# Shaping a nanobody against RecR

A methionine set in a helix, with its long, flexible, sulfur-bearing side chain, is the most distinctive residue of the site considered here. It belongs to the target, recombination protein RecR from Bacteria candidate phyla, and the sequence shown may be a single domain of that protein. The binder is a nanobody (VHH). All structures and binding effects described here are predicted by computation, and none has been measured.

Target sequence: MVMVVEEPMDVVAFERGKKYQGVYHVLHGRISPLENIGPDELFINELLSRVKNTKEIIIATNPTMEGEATALYLNKKIKDLPAGRQVKISRLGMGIPTGADLDYADDMTLTQALEGRREI

Starting nanobody: QVQLVESGGGLVQAGDSLTLSCAASGRTPFFFNLGWFRQHPGKEREFVASINSIDDSIYYADSVKGRFTISRDDVKNMVYLQMNSLKPEDTAVYYCAAGLSLFGPRDEEKYDYWGQGTQVTVSS

Residues are numbered sequentially along each chain, without an antibody numbering scheme. On the target, Met65 lies in a helical stretch with Glu68, Ala69, Leu72, Tyr73 and Lys76. The site also takes in helical Pro33, Leu34 and Pro39, and the loop residues Ile31, Asn36 and Gly38.

## 1. F32I and L102T

The first design combines F32I in CDR1 with L102T in CDR3, and it is a poorer predicted binder than the start. Neither nanobody settles into a reliable position on the target, so contacts cannot explain the difference. Both mutations introduce smaller, β-branched side chains, but their effects cannot be separated. The start remains the best design so far.

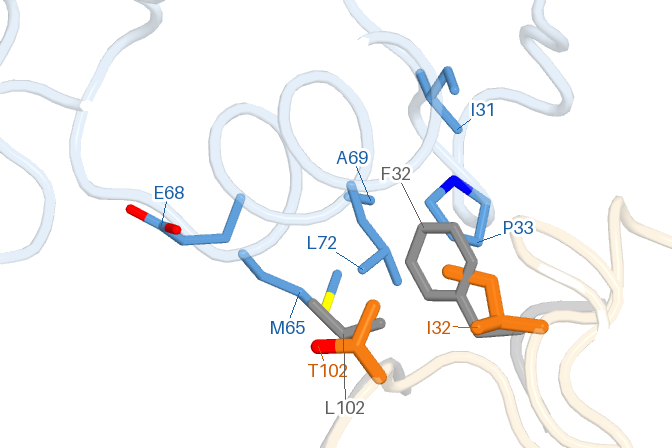
F32I and L102T near target Pro33, Met65, Ala69 and Leu72, with old side chains in gray, new ones in orange and target residues in blue. Dashes in these pictures mark polar contacts in a single prediction; the discussion ignores those that don't recur across predictions.

## 2. F103Y

F103Y, in CDR3, is predicted to improve binding. The nanobody now takes up a defined position, with its Tyr103 resting against target Met65. Tyrosine keeps the aromatic ring, a good partner for methionine, and adds a hydroxyl that may suit a partly exposed location. No specific hydrogen bond accounts for the gain, however. The mutation is carried forward.

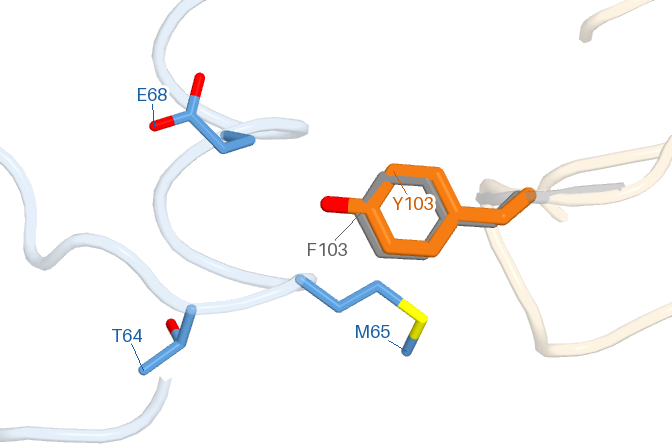
F103Y beside target Thr64, Met65 and Glu68.

## 3. T28G

With T28G in CDR1, predicted affinity is essentially unchanged. Binder Thr28 only grazes target Asn36, and glycine does the same, which suggests that this side chain contributes little. Binder Phe30 loses its contact with target Pro39 at no evident net cost. The best design so far keeps Thr28.

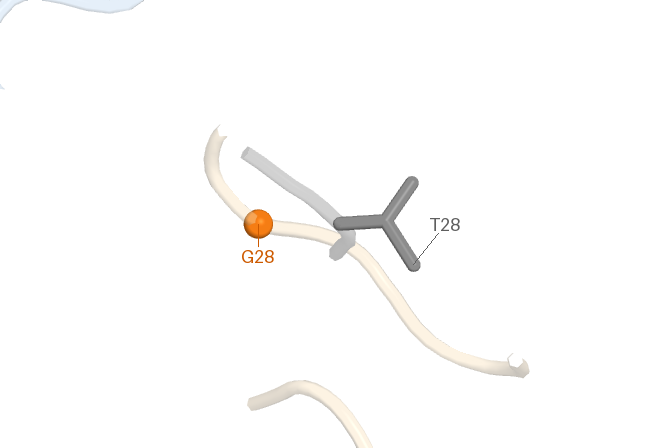
T28G, with the old binder laid onto the new pose and no target residue close enough to draw.

## 4. I54E

The CDR2 mutation I54E is predicted to be severely damaging. Binder Ile54 lies against target Leu72 and Tyr73, whereas the glutamate variant cannot be placed reliably. The likely reason is that burying a carboxylate among these side chains strips away its water without supplying a positive partner. The mutation is dropped.

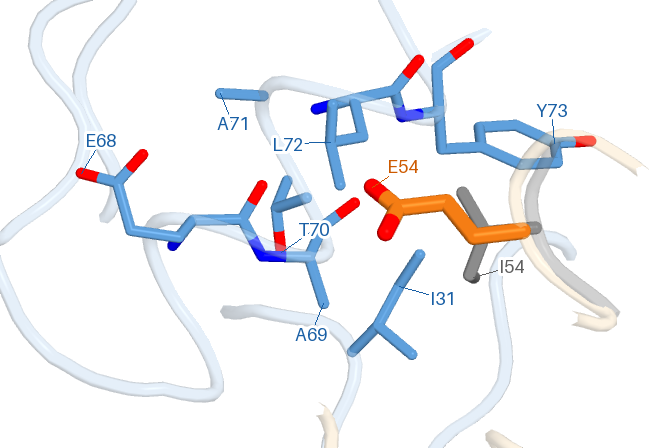
I54E laid onto the earlier design's pose, near target Ile31, Ala69, Leu72 and Tyr73.

## 5. F32N

F32N, in CDR1, makes a far poorer predicted binder. The ring of binder Phe32 bridges both parts of the site, touching target Ile31 and Pro33 as well as Met65 and Ala69. With asparagine, no convincing complex forms. A short polar amide probably cannot cover this nonpolar patch, and Phe32 stays.

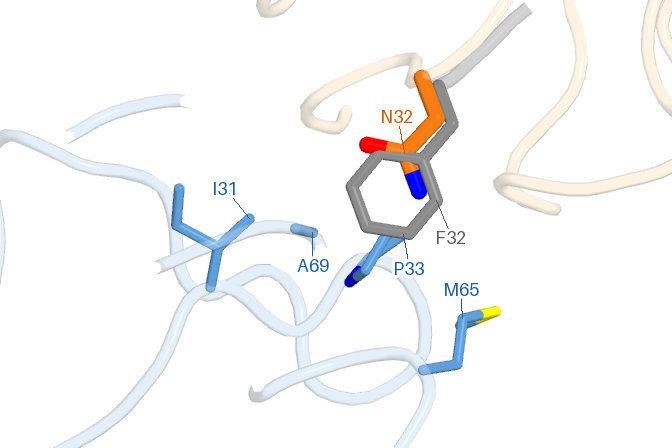
F32N among target Ile31, Pro33, Met65 and Ala69.

## 6. I54L

The design carrying I54L outperforms the best design so far in silico. Binder Leu54 keeps isoleucine's contacts with target Leu72 and Tyr73 and also reaches Ala69. Leucine and isoleucine are isomers, so the gain plausibly comes from shape: leucine branches one carbon farther from the backbone and may fit better over the small alanine. Leu54 is adopted.

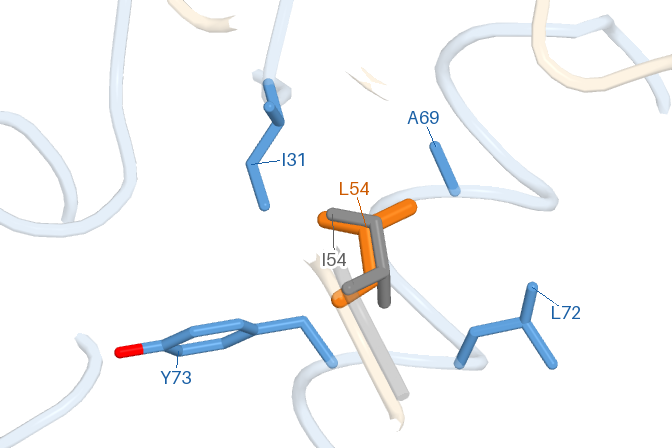
I54L with target Ile31, Ala69, Leu72 and Tyr73.

## 7. N52S and D55N

When N52S and D55N are made together in CDR2, predicted affinity is higher. Binder Asn52 only brushes target Leu72, and Ser52 has no lasting contact. Binder Asp55 lightly touches target Leu72 and Lys76, while Asn55 settles against Lys76.

An aspartate near a lysine might look ideal, but exposed charge pairs often yield little, and a neutral amide may lie more easily along the lysine's carbon chain. Either mutation could be responsible, and both are carried forward.

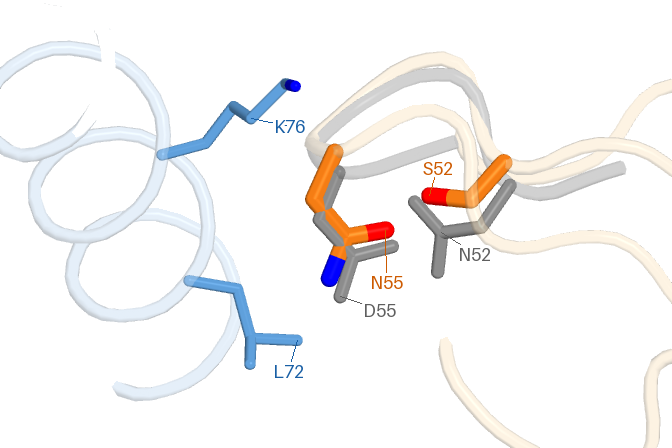
N52S and D55N near target Leu72 and Lys76.

## 8. F32I and L100D

Pairing F32I in CDR1 with L100D in CDR3 is predicted to impair binding. Binder Ile32 holds on to target Pro33 and Met65 but lacks phenylalanine's reach to Ile31 and Ala69. Binder Asp100 still meets target Pro33, though it now sets a charge against that nonpolar ring. Elsewhere, binder Leu54 gains target Ile31, and binder Leu102 loses target Leu72. Reduced coverage, the new charge or both may explain the decline. Neither mutation is kept.

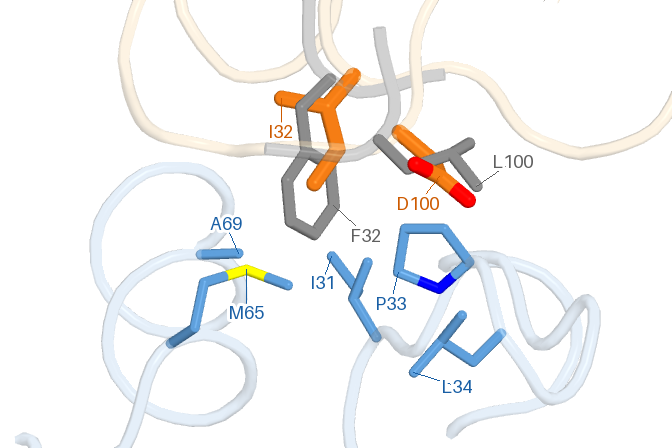
F32I and L100D with target Ile31, Pro33, Leu34, Met65 and Ala69.

## 9. L54F

With L54F, predicted affinity is much lower. In the best design so far, binder Leu54 sits against target Ala69 and Tyr73, but phenylalanine leaves the nanobody without a defined binding position. Hydrophobicity alone seems insufficient here, and the broad, rigid ring is probably too large for the space. Leu54 is retained.

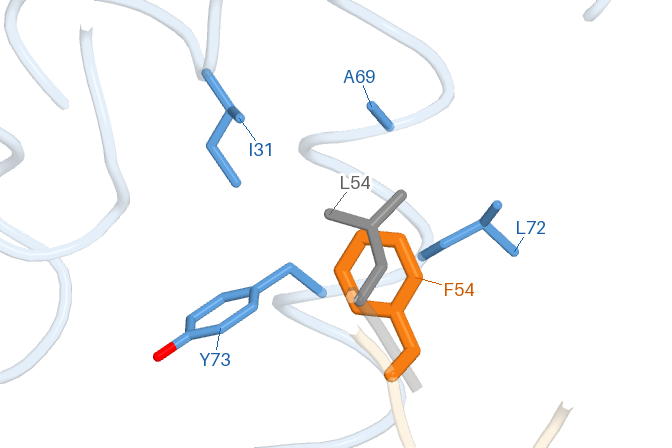
L54F beside target Ile31, Ala69, Leu72 and Tyr73.

## 10. L54I

L54I restores the starting residue, and the design underperforms in silico. Binder Ile54 keeps target Tyr73 and picks up Ile31 and Leu72, but gives up Ala69. Binder Phe30 also gains a backbone hydrogen bond to target Asn36. Added contacts evidently do not guarantee a better prediction. As in design 6, the favored isomer is the one that reaches target Ala69, so leucine stays.

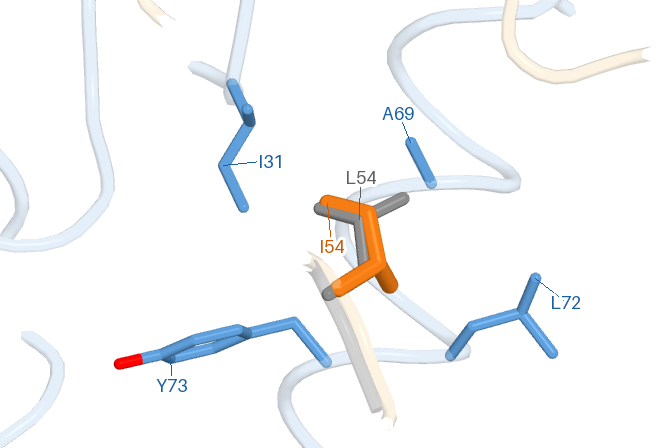
L54I, with the old binder laid onto the new pose, near target Ile31, Ala69, Leu72 and Tyr73.

## 11. F32E and L100G

Together, F32E and L100G are predicted to be highly damaging. Binder Phe32 spans target Ile31, Pro33, Met65 and Ala69, with binder Leu100 also leaning on that proline. Once both are replaced, no dependable complex emerges. One mutation brings charge to a nonpolar patch and the other removes a side chain, so either could be at fault. Both are discarded.

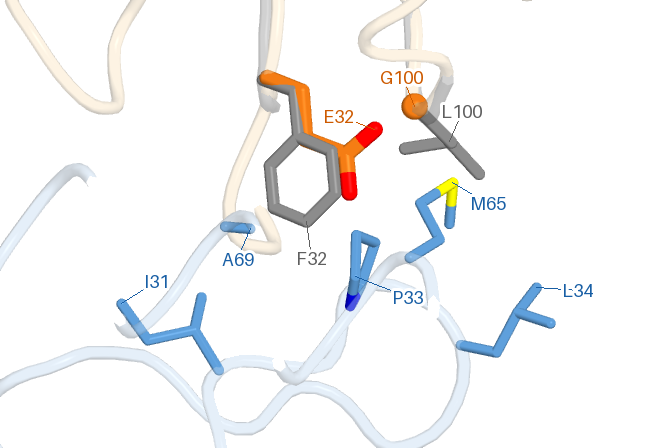
F32E and L100G laid onto the earlier design's pose, near target Ile31, Pro33, Leu34, Met65 and Ala69.

## 12. L54H

L54H gives a much poorer predicted binder. Binder Leu54 fits against target Ala69 and Tyr73, while the histidine variant finds no settled position. Histidine is both rigid and polar, so it may combine the shape problem inferred for phenylalanine with part of the burial cost inferred for glutamate. The best design so far is unchanged.

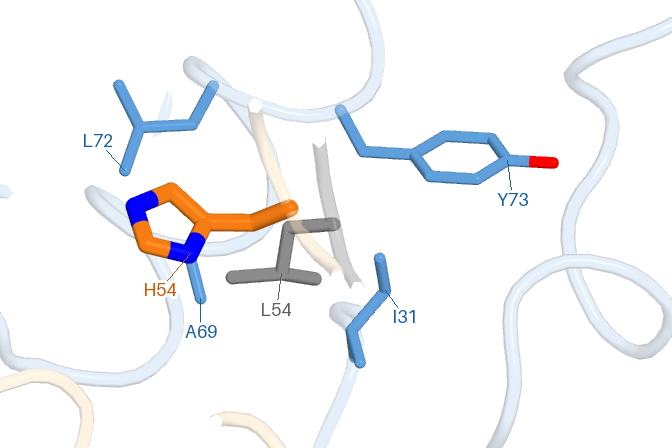
L54H laid onto the earlier design's pose, beside target Ile31, Ala69, Leu72 and Tyr73.

## 13. L102W

In CDR3, L102W is predicted to impair binding greatly. Binder Leu102 nestles along the target helix among Met65, Glu68, Ala69 and Leu72. With tryptophan, the placement of the whole nanobody becomes uncertain. A position already so well surrounded probably lacks room for an indole, and the leucine is kept.

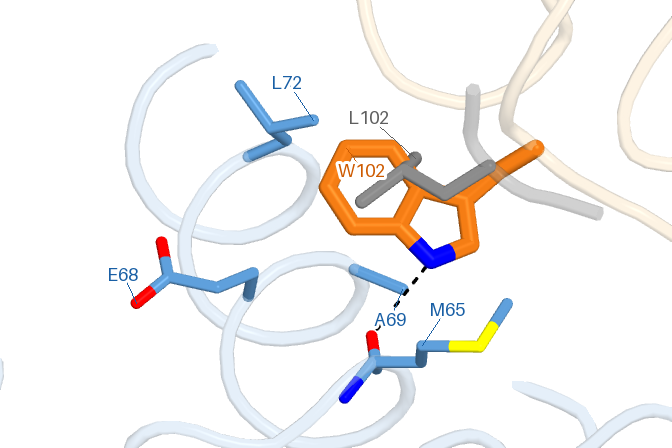
L102W against target Met65, Glu68, Ala69 and Leu72.

## 14. F32M and S53G

The combination of F32M in CDR1 and S53G in CDR2 is predicted to be advantageous. Binder Met32 preserves phenylalanine's contacts with target Pro33, Met65 and Ala69. It releases target Ile31, which binder Leu54 now takes up, while binder Leu102 loses target Ala69. Neither serine nor glycine at binder position 53 touches the target consistently.

Flexible methionine may adapt well to the patch, or glycine may let CDR2 reposition its neighboring leucine. Neither mutation is tested alone, so the credit belongs to the pair, and both are carried forward.

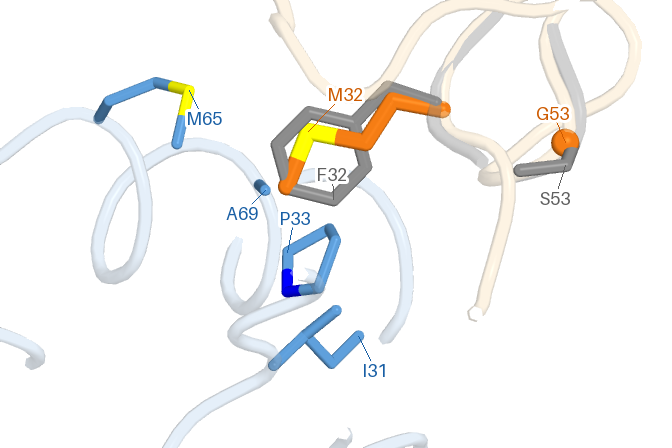
F32M and S53G with target Ile31, Pro33, Met65 and Ala69.

## 15. L54A and L100Y

A design with L54A and L100Y underperforms by a wide margin in silico. Beforehand, binder Leu54 contacts target Ile31 and Ala69, and binder Leu100 covers target Pro33. Afterward, there is no credible bound arrangement. Alanine may leave a cavity and tyrosine may crowd the proline, but the two effects cannot be told apart. Both leucines remain.

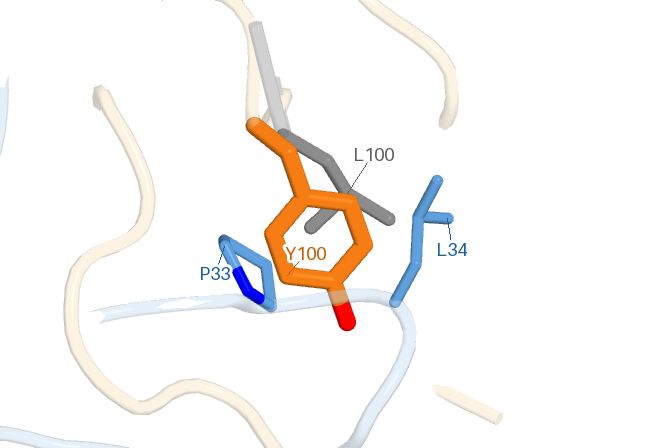
L100Y, with the variant laid onto the earlier design's pose, near target Pro33 and Leu34.

## 16. L54H and L100Y

With L54H alongside L100Y, predicted affinity is far lower. The leucines' contacts with target Ile31, Ala69 and Pro33 again give way to an ill-defined complex. L54H alone is predicted to be very damaging in design 12 and could suffice here, so the effect of L100Y itself remains unknown. Neither mutation is adopted.

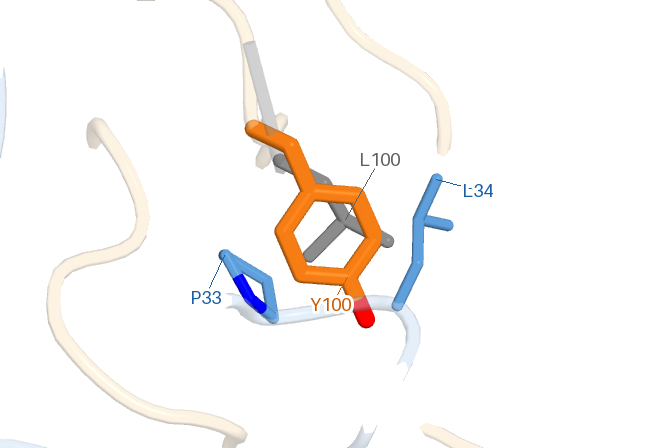
L100Y beside target Pro33 and Leu34, with the variant overlaid on the earlier design's pose.

## The final design and what the target wants

Design 14 is the best overall and a far better predicted binder than the start, with a confidently modelled interface. It carries F32M, N52S, S53G, I54L, D55N and F103Y.

Final nanobody: QVQLVESGGGLVQAGDSLTLSCAASGRTPFFMNLGWFRQHPGKEREFVASISGLNDSIYYADSVKGRFTISRDDVKNMVYLQMNSLKPEDTAVYYCAAGLSLYGPRDEEKYDYWGQGTQVTVSS

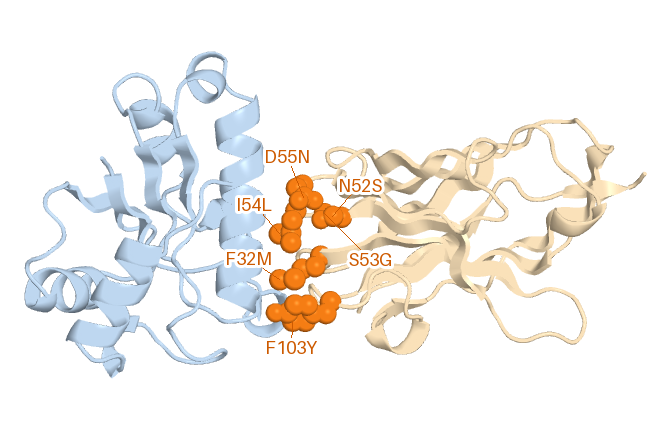
The whole final complex, with the target in pale blue, the binder in pale orange and side chains that differ from the start as orange spheres.

The predictions favor a hydrophobic core of moderately sized side chains drawn from all three CDRs. Binder position 32 needs a nonpolar residue long enough to span target Pro33, Met65 and Ala69. Phenylalanine serves, and methionine paired with Gly53 does better. At binder position 54, facing target Ile31 and Ala69, leucine is preferred even over isoleucine. Leucine also suits binder position 102, against target Met65, Glu68 and Leu72, and binder position 100, against target Pro33, although position 100 is never varied alone.

Around this core, the predictions favor binder Tyr103 on target Met65 and, in company with Ser52, binder Asn55 on target Lys76. Binder Phe30 covers target Ile31 and Pro39, but no alternative to it is tested.

The changes to avoid, according to these predictions, are polar or charged side chains at binder positions 32 and 54, and bulky rings at positions 54 and 102. This surface appears to reward nonpolar side chains when their size and branching match the space available.